# Antibody edits against a Chloroflexota helix-turn-helix transcriptional regulator

The target was a helix-turn-helix transcriptional regulator from a Chloroflexota bacterium: MKTGSSAPRVWLNPVAVWELLDRLDISQNQLARLAGISPGHLSLLMNGKRSPAPGVRRRLMKALGVDDFHVLFVMERPAAADWSAETTTTPKRKKGDTQGHSE

Starting antibody Fv, numbered sequentially along each chain: VH: EVQLVQSGAEVKKPGASVKVSCKASGYTSKLSIIYWVRQAPGQGLEWIGEIFTAVLITNFNEKFKSRATLTVDTSTSTAYLELSSLRSEDTAVYYCARISGDIYWGQGTLVTVSS VL: DIQMTQSPSSLSASVGDRVTITCKASQNKDSTGAWFQQKPGKAPKGLIRSTTTLYSGVPSRFSGSGSGTDFTLTISSLQPEDFATYYCQQKGDTSLTFGQGTKVEIK

This is the structural model for those sequences.
């Protein structure tokens, strides 16, 4: 298994979240409360402005009743498919400052 | 098909407690909310509270918050409402409902509070 | 605290009539509404969630509409099995409120 870096970046899929919110008939703010994160934090995740930390990912999965990681999250792919084209195609990562704000 | 089966009718004296059970059968989804609702004779529906089964977080109608407890036993797929310090005005049919895409209602449990 | 007021509290109608029930919330917050049907001695039955979405198995003669604080349930052509009491519901973040009910009776 190859990656362009030691850890691929993870992004929340907002369409998947909206479908689950509709099924439960709950708001995005209510999801934030159920997952133990601030509404502002969840907004950053939904808008692709922050990569969720492992603990945040677990809490979102639990709050939404999801056991399959790939229902809610998208991982940046390893650069293996791009090795023949370019050596600089590593998975993008978010800035670490988003994780420094949680506790 | 999901079915919710509630415990049988109860007769209680004022000051007692009652615990109503709500067992889900045919459960296939982990994502759900359990509502508890009551209906006094000849009256409308009154929300008591809810429990998010995945995280066991509860919300209550303020009217009941000091007297009501909601729990879930995941091993038996059973939700419970316990209402303490009963009064005659607590006489009602108590319903559970499960929300997970669709909404499914239990058959109701009559609780009669009389001296 | 959200209060829900249904209008009318009761109505008489004939099979085939178009029936409209309205519901007004005291506050404009999280503008989703729901509608439930209840027959005497029976548990409530879900009709509509998220203001316009029918629950599974609900006939297409039922429809919901609304925005802000005002929500409407419409039965386009009343059937004999539709004589019941109807409740609106609005859900806030930590609270849930039913309207007082509307009884639909045979004329």
């Amino acid at each position: 298994m190859k990656t362009g870096s030691s850890a691929p970046r993870v992004w929340l899929n907002p369409v998947a979240v909206w479908e689950l919110l509709d099924r439960l008939d709950i708001s995005q703010n209510q999801l934030a409360r159920l997952a133990g994160i601030s509404p502002g934090h969840l907004s950053l995740l939904m808008n692709g402005k922050r990569s969720p930390a492992p603990g945040v990912r677990r809490r979102l999965m639990k709050a939404l009743g999801v056991d399959d990681f790939h229902v809610l999250f998208v991982m940046e792919r390893p650069a293996a498919a791009d090795w023949s084209a370019e050596t600089t195609t590593t998975p993008k990562r978010k800035k670490g400052d988003t994780q420094g704000h949680s506790e | 098909e999901v079915q919710l089966v509630q415990s049988g009718a109860e007769v209680k004296k004022p000051g007692a407690s009652v615990k109503v059970s709500c067992k889900a059968s045919g459960y296939t989804s982990k994502l759900s909310i359990i509502y508890w609702v009551r209906q006094a004779p000849g009256q409308g529906l009154e929300w008591i509270g809810e429990i998010f089964t995945a995280v066991l977080i509860t919300n209550f109608n303020e009217k009941f918050k000091s007297r009501a407890t909601l729990t879930v036993d995941t091993s038996t797929s059973t939700a419970y409402l316990e209402l303490s310090s009963l009064r005659s005005e607590d006489t009602a049919v108590y319903y559970c409902a499960r929300i997970s895409g669709d909404i499914y209602w239990g058959q109701g449990t009559l609780v009669t509070v009389s001296s | 605290d959200i209060q829900m007021t249904q209008s009318p509290s009761s109505l008489s109608a004939s099979v085939g009539d178009r029936v409209t029930i309205t519901c007004k919330a005291s506050q404009n917050k999280d503008s989703t509404g729901a509608w439930f049907q209840q027959k005497p001695g029976k548990a409530p039955k879900g009709l509509i969630r998220s203001t316009t979405t029918l629950y599974s198995g609900v006939p297409s003669r039922f429809s919901g509409s609304g925005s802000g604080t005002d929500f409407t349930l419409t039965i386009s052509s009343l059937q004999p099995e539709d004589f019941a009491t109807y409740y609106c519901q609005q859900k806030g973040d930590t609270s849930l409120t039913f309207g007082q009910g509307t009884k639909v009776e045979i004329k």

Everything said here about structures and binding came from computational prediction, not measurement.

## Heavy-chain F52L

Predicted engagement of the target by the heavy-chain F52L variant waned sharply. In the starting design, the first reference, this CDR-H2 phenylalanine lay against target I26 and L34. Leucine gave no reliable pose, suggesting that a smaller hydrophobic side chain could not replace the ring. The edit was dropped.

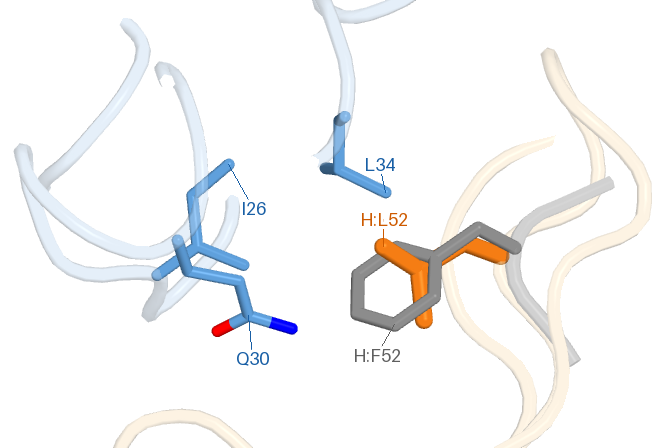
Heavy-chain F52L beside target I26, Q30 and L34, with the old side chain gray, the new one orange and target residues blue. In every panel, a dashed line is a polar contact in that particular model; only those that persist from model to model count as bonds in the text.

## Heavy-chain I33Q

In our computational screen, heavy-chain I33Q was predicted to weaken binding. The CDR-H1 isoleucine had rested on target L24, whereas glutamine only grazed L24 and I26. A polar amide probably made a poor partner for these hydrocarbon side chains, and I33 stayed.

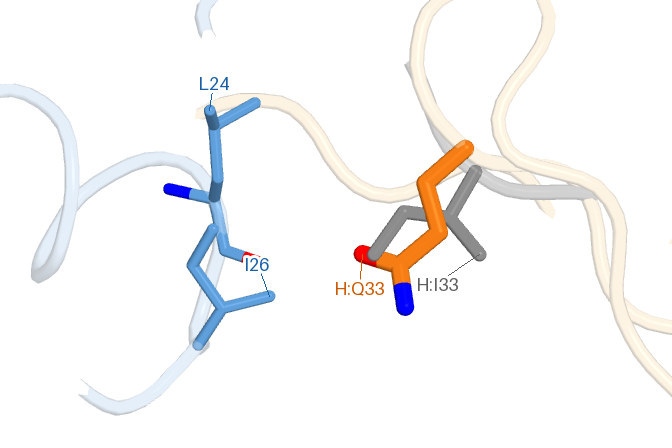
Heavy-chain I33Q with target L24 and I26.

## Light-chain K91R

Light-chain K91R probably left the binder holding the target more tightly, according to the prediction. The CDR-L3 lysine had only brushed target L24, D25, I26 and Q30. Arginine settled against I26, and heavy-chain L31 gained contact with target L20. The broad guanidinium group may have offered more packing surface while preserving the positive charge. This variant became the reference.

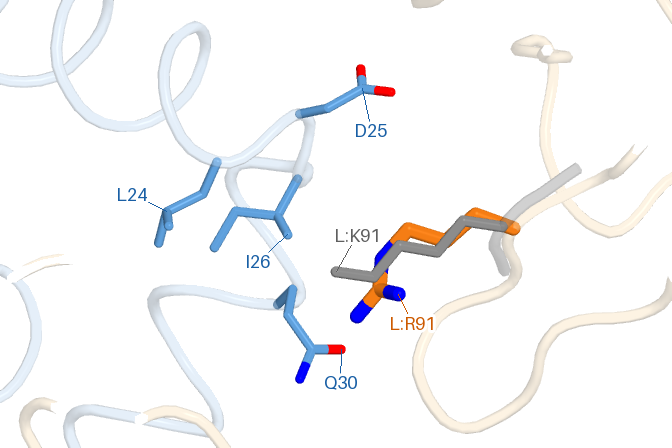
Light-chain K91R with target L24, D25, I26 and Q30.

## Heavy-chain F52Y

Heavy-chain F52Y was annotated as a far worse predicted binder. Tyrosine kept the ring's contacts with target I26 and L34 and added a hydrogen bond to Q30, while light-chain R91 gained one to the backbone of target D25. These contacts did not explain the loss, though partly burying a hydroxyl may have been costly. F52 was retained.

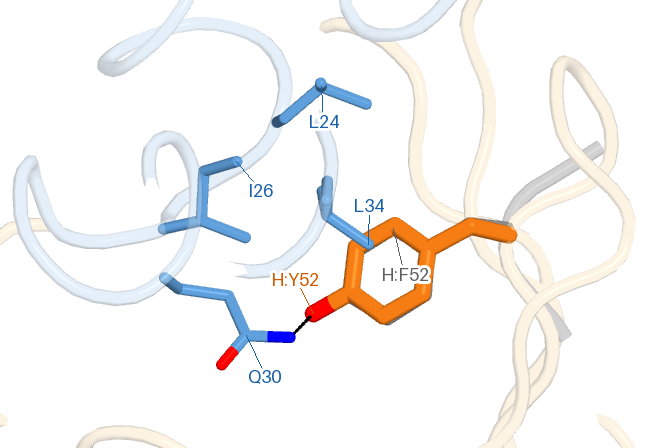
Heavy-chain F52Y with target L24, I26, Q30 and L34.

## Heavy-chain A54S and I99L

When it came to heavy-chain A54S with I99L, predicted binding got much better. In CDR-H2, A54 had scarcely reached target K62, A63 and G65, but serine hydrogen-bonded to the backbone of A63, near a helix end where carbonyls are often available. In CDR-H3, L99 lay against target L24 as isoleucine had.

Elsewhere, heavy-chain F52 gained contact with target L24, and hydrogen bonds formed from heavy-chain S100 to target R23 and from light-chain T32 to target D25. The whole interface seemed to seat better, although neither edit could be credited alone. Both joined K91R in the new reference.

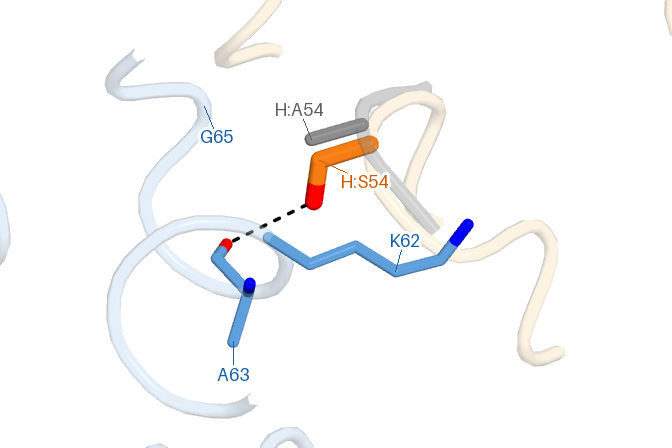
Heavy-chain A54S with target K62, A63 and G65.

## Light-chain D93S and T94M

Light-chain D93S with T94M pushed predicted binding downward. In the reference, CDR-L3 D93 made only glancing contact with target Q30, and serine was similarly marginal against Q30 and R33. Methionine at 94 leaned on target R33, as threonine had. The contacts offered little explanation, though removing a negative charge near R33 may have mattered. Neither edit was kept.

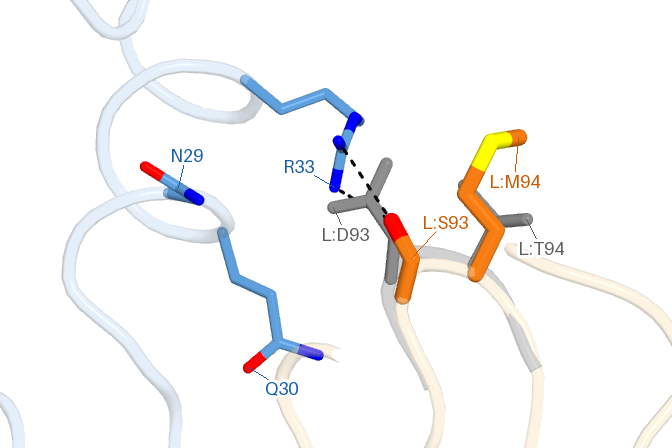
Light-chain D93S and T94M with target N29, Q30 and R33.

## Heavy-chain I57V and light-chain S50I

Predicted engagement by the variant carrying heavy-chain I57V and light-chain S50I persisted essentially unchanged. The shorter valine in CDR-H2 still reached target L34. In CDR-L2, isoleucine replaced serine's hydrogen bonds to target D22 and D25 with packing against D25.

Heavy-chain S29 gained a hydrogen bond to target R23 and heavy-chain V55 reached target L34, while light-chain R91 lost contact with target Q30. Gains and losses may have cancelled, and the reference stood.

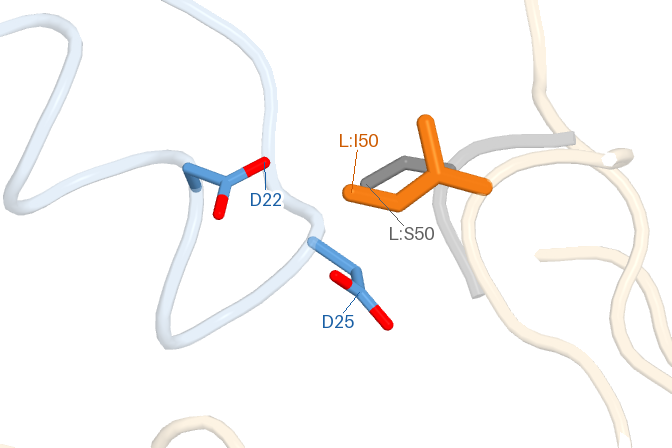
Light-chain S50I with target D22 and D25.

## Heavy-chain F52M

The screen predicted that heavy-chain F52M would greatly weaken binding. Phenylalanine had spanned target L24, I26 and L34, but methionine missed I26. Light-chain S50 also lost its backbone hydrogen bond to target D25. Alongside the leucine and tyrosine results, this suggested a site suited to a flat, wholly nonpolar ring. The edit was discarded.

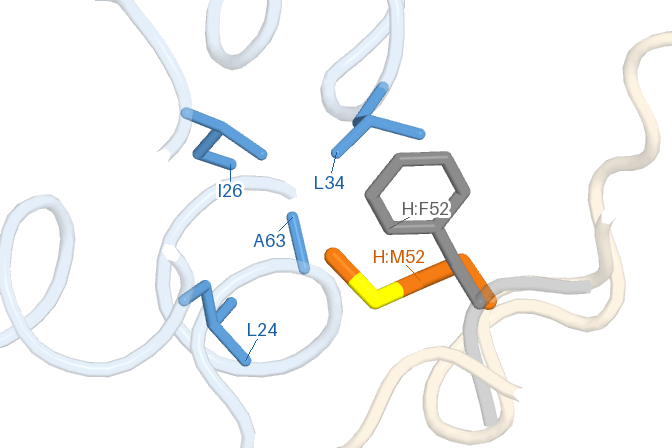
Heavy-chain F52M with target L24, I26, L34 and A63.

## Light-chain R91Q

In the model, light-chain R91Q probably left the binder holding the target far less tightly. Arginine had lain against target I26 and Q30, whereas the glutamine variant could not be placed with confidence. Glutamine is polar but shorter and neutral, so reach, charge or both may have been missing. R91 stayed.

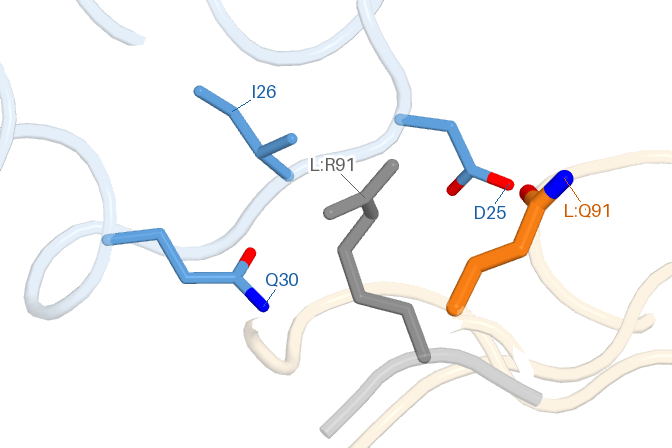
Light-chain R91Q laid onto the reference pose, with target D25, I26 and Q30.

## Light-chain R91L

The annotation for light-chain R91L read as a much poorer predicted binder. Leucine might have seemed a natural partner for target I26, yet it too yielded no dependable pose. Only lysine and arginine had supported one, pointing to a need for a long, positive side chain. Attraction to nearby target D25 was plausible, although no salt bridge was seen. The reference was unchanged.

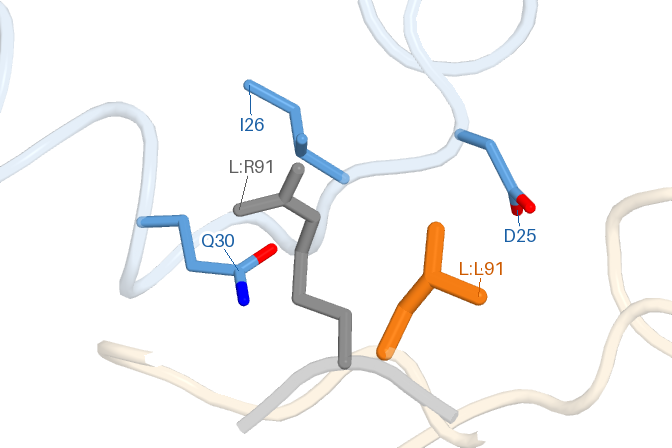
Light-chain R91L laid onto the reference pose, with target D25, I26 and Q30.

## Light-chain S50R and R91Q

As for light-chain S50R with R91Q, predicted binding got far worse. No trustworthy pose remained in which to follow S50's hydrogen bonds to target D22 and D25, or R91's packing on target I26 and Q30. R91Q alone had done similar damage, so the variant showed only that arginine at 50 did not rescue it. Both edits were dropped.

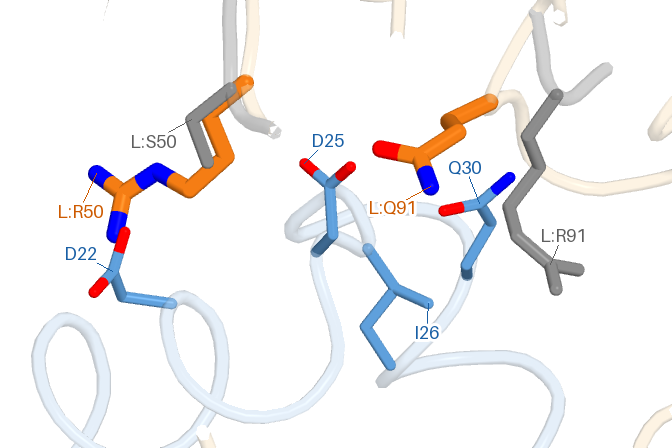
Light-chain S50R and R91Q laid onto the reference pose, with target D22, D25, I26 and Q30.

## Heavy-chain S54L

Heavy-chain S54L drove predicted binding steeply downward. Leucine rested on target G65 but could not reproduce serine's hydrogen bond to the A63 backbone. Heavy-chain S100 lost its bond to target R23, and light-chain S50 lost its backbone bond to target D25. Because alanine had been tolerated here, added bulk probably contributed by shifting the binder. S54 was kept.

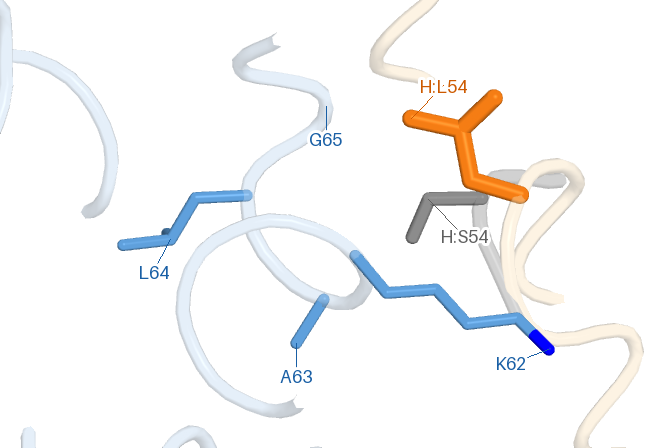
Heavy-chain S54L with target K62, A63, L64 and G65.

## Heavy-chain G101V

Modelled engagement by the heavy-chain G101V variant fell markedly. The CDR-H3 glycine had formed a backbone-to-backbone hydrogen bond with target R23, which valine hardly touched. Heavy-chain S100 also lost its bond to R23, and heavy-chain L31 and F52 lost contact with target L20 and L24, respectively.

New packing by heavy-chain K30, F52 and V55 on target D67, Q30 and L34, respectively, did not compensate. Glycine probably allowed a close approach or loop shape that branched valine could not, and it was retained.

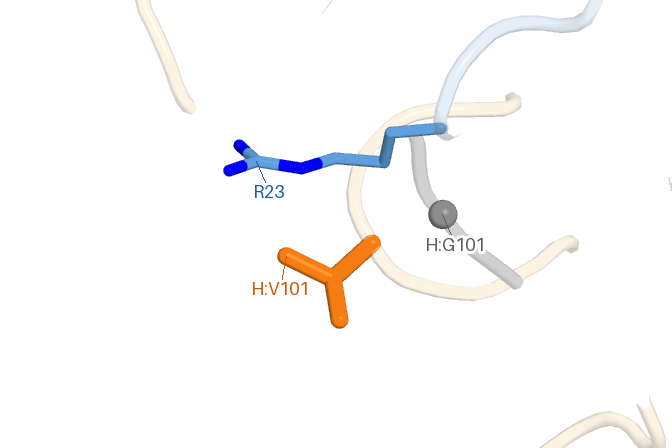
Heavy-chain G101V with target R23.

## Heavy-chain S100D and light-chain S50K

Our screen predicted weaker binding for heavy-chain S100D with light-chain S50K. In CDR-H3, aspartate turned serine's hydrogen bond to target R23 into a salt bridge. Lysine traded S50's hydrogen bonds for packing on target D22 and D25 and a salt bridge with D22.

Meanwhile, heavy-chain F52 lost contact with target L24. The new charge pairs may not have repaid that loss and the cost of shedding water, but the edits were not tested separately. Neither was carried forward.

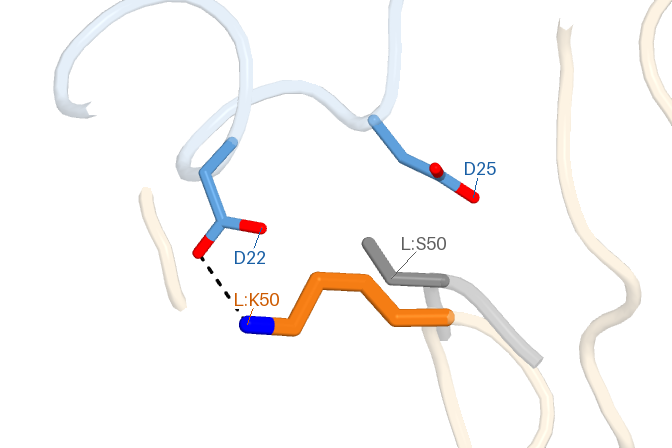
Light-chain S50K with target D22 and D25.

## Heavy-chain F52I and V55I

Heavy-chain F52I with V55I probably left the binder with a far looser predicted hold on the target. In CDR-H2 of the reference, F52 covered target L24, I26 and L34, and V55 lay against target K62 and A63. The variant had no credible pose. Earlier results made loss of the ring the likelier cause, though V55I could not be cleared. Both were rejected.

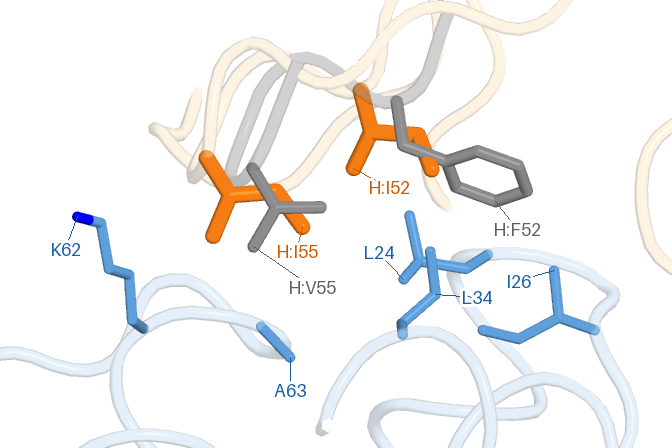
Heavy-chain F52I and V55I with target L24, I26, L34, K62 and A63.

## Heavy-chain K30R and S100W

Heavy-chain K30R with S100W was marked as a far weaker predicted binder. In CDR-H1, K30 had touched target G65 and formed a salt bridge with D67, which arginine only skimmed. Tryptophan replaced S100's hydrogen bond to target R23 with packing on L20, R23 and L24.

Heavy-chain L31, F52 and V55 lost contact with target L20, L24 and A63, respectively, although L31 reached target G65 and heavy-chain S54 bonded to the target K62 backbone. The large indole may have displaced its neighbors, but the lost salt bridge could also have mattered. The reference stood.

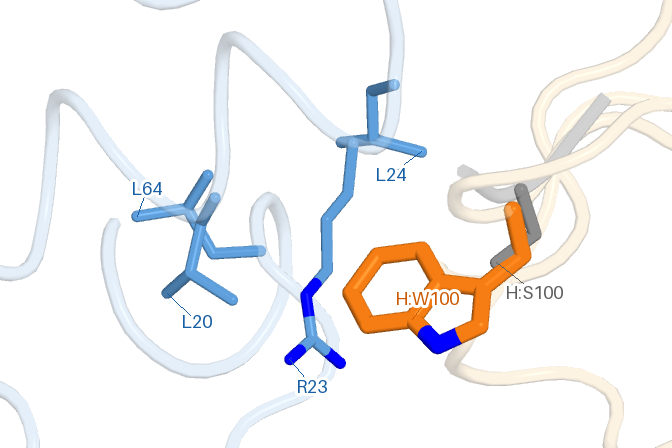
Heavy-chain S100W with target L20, R23, L24 and L64.

## What the predictions favored

The best design combined light-chain K91R with heavy-chain A54S and I99L. It had a confidently modelled interface and was predicted to bind far better than the starting design.

Its sequence was: VH: EVQLVQSGAEVKKPGASVKVSCKASGYTSKLSIIYWVRQAPGQGLEWIGEIFTSVLITNFNEKFKSRATLTVDTSTSTAYLELSSLRSEDTAVYYCARLSGDIYWGQGTLVTVSS VL: DIQMTQSPSSLSASVGDRVTITCKASQNKDSTGAWFQQKPGKAPKGLIRSTTTLYSGVPSRFSGSGSGTDFTLTISSLQPEDFATYYCQQRGDTSLTFGQGTKVEIK

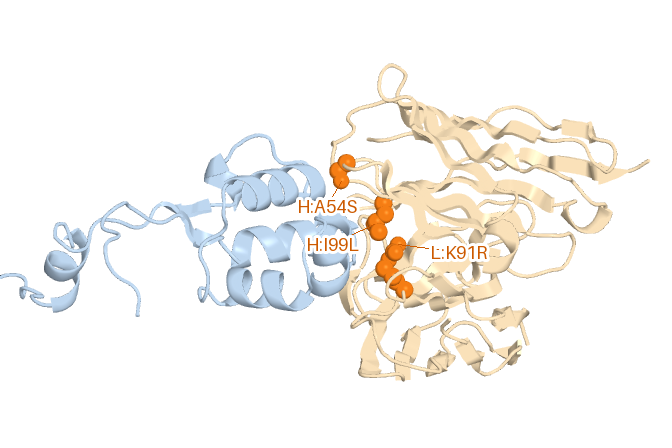
The whole final complex, with the target pale blue, the binder pale orange and side chains that differ from the start as orange spheres.

The predictions favored hydrophobic cover for target L20, L24, I26 and L34, supplied by heavy-chain L31, I33, F52, I57 and L99. Phenylalanine was preferred over every replacement tried at heavy-chain 52, and isoleucine over glutamine at 33. Light-chain 91 favored a long, positive side chain, with arginine best.

Around that core, the favored design used small heavy-chain residues: S54 at the target A63 backbone, and S100 and G101 at target R23. Heavy-chain K30 and light-chain framework R49 paired with target D67 and D22, while light-chain T32 and S50 hydrogen-bonded to target D25. Heavy-chain 57 and light-chain 50 tolerated one joint change without benefit.

The predictions argued against bulk at heavy-chain 54 and 101, and possibly 100, and against neutral residues at light-chain 91. They also cautioned against trusting an extra hydrogen bond or salt bridge, particularly when packing on target L24 was lost with it.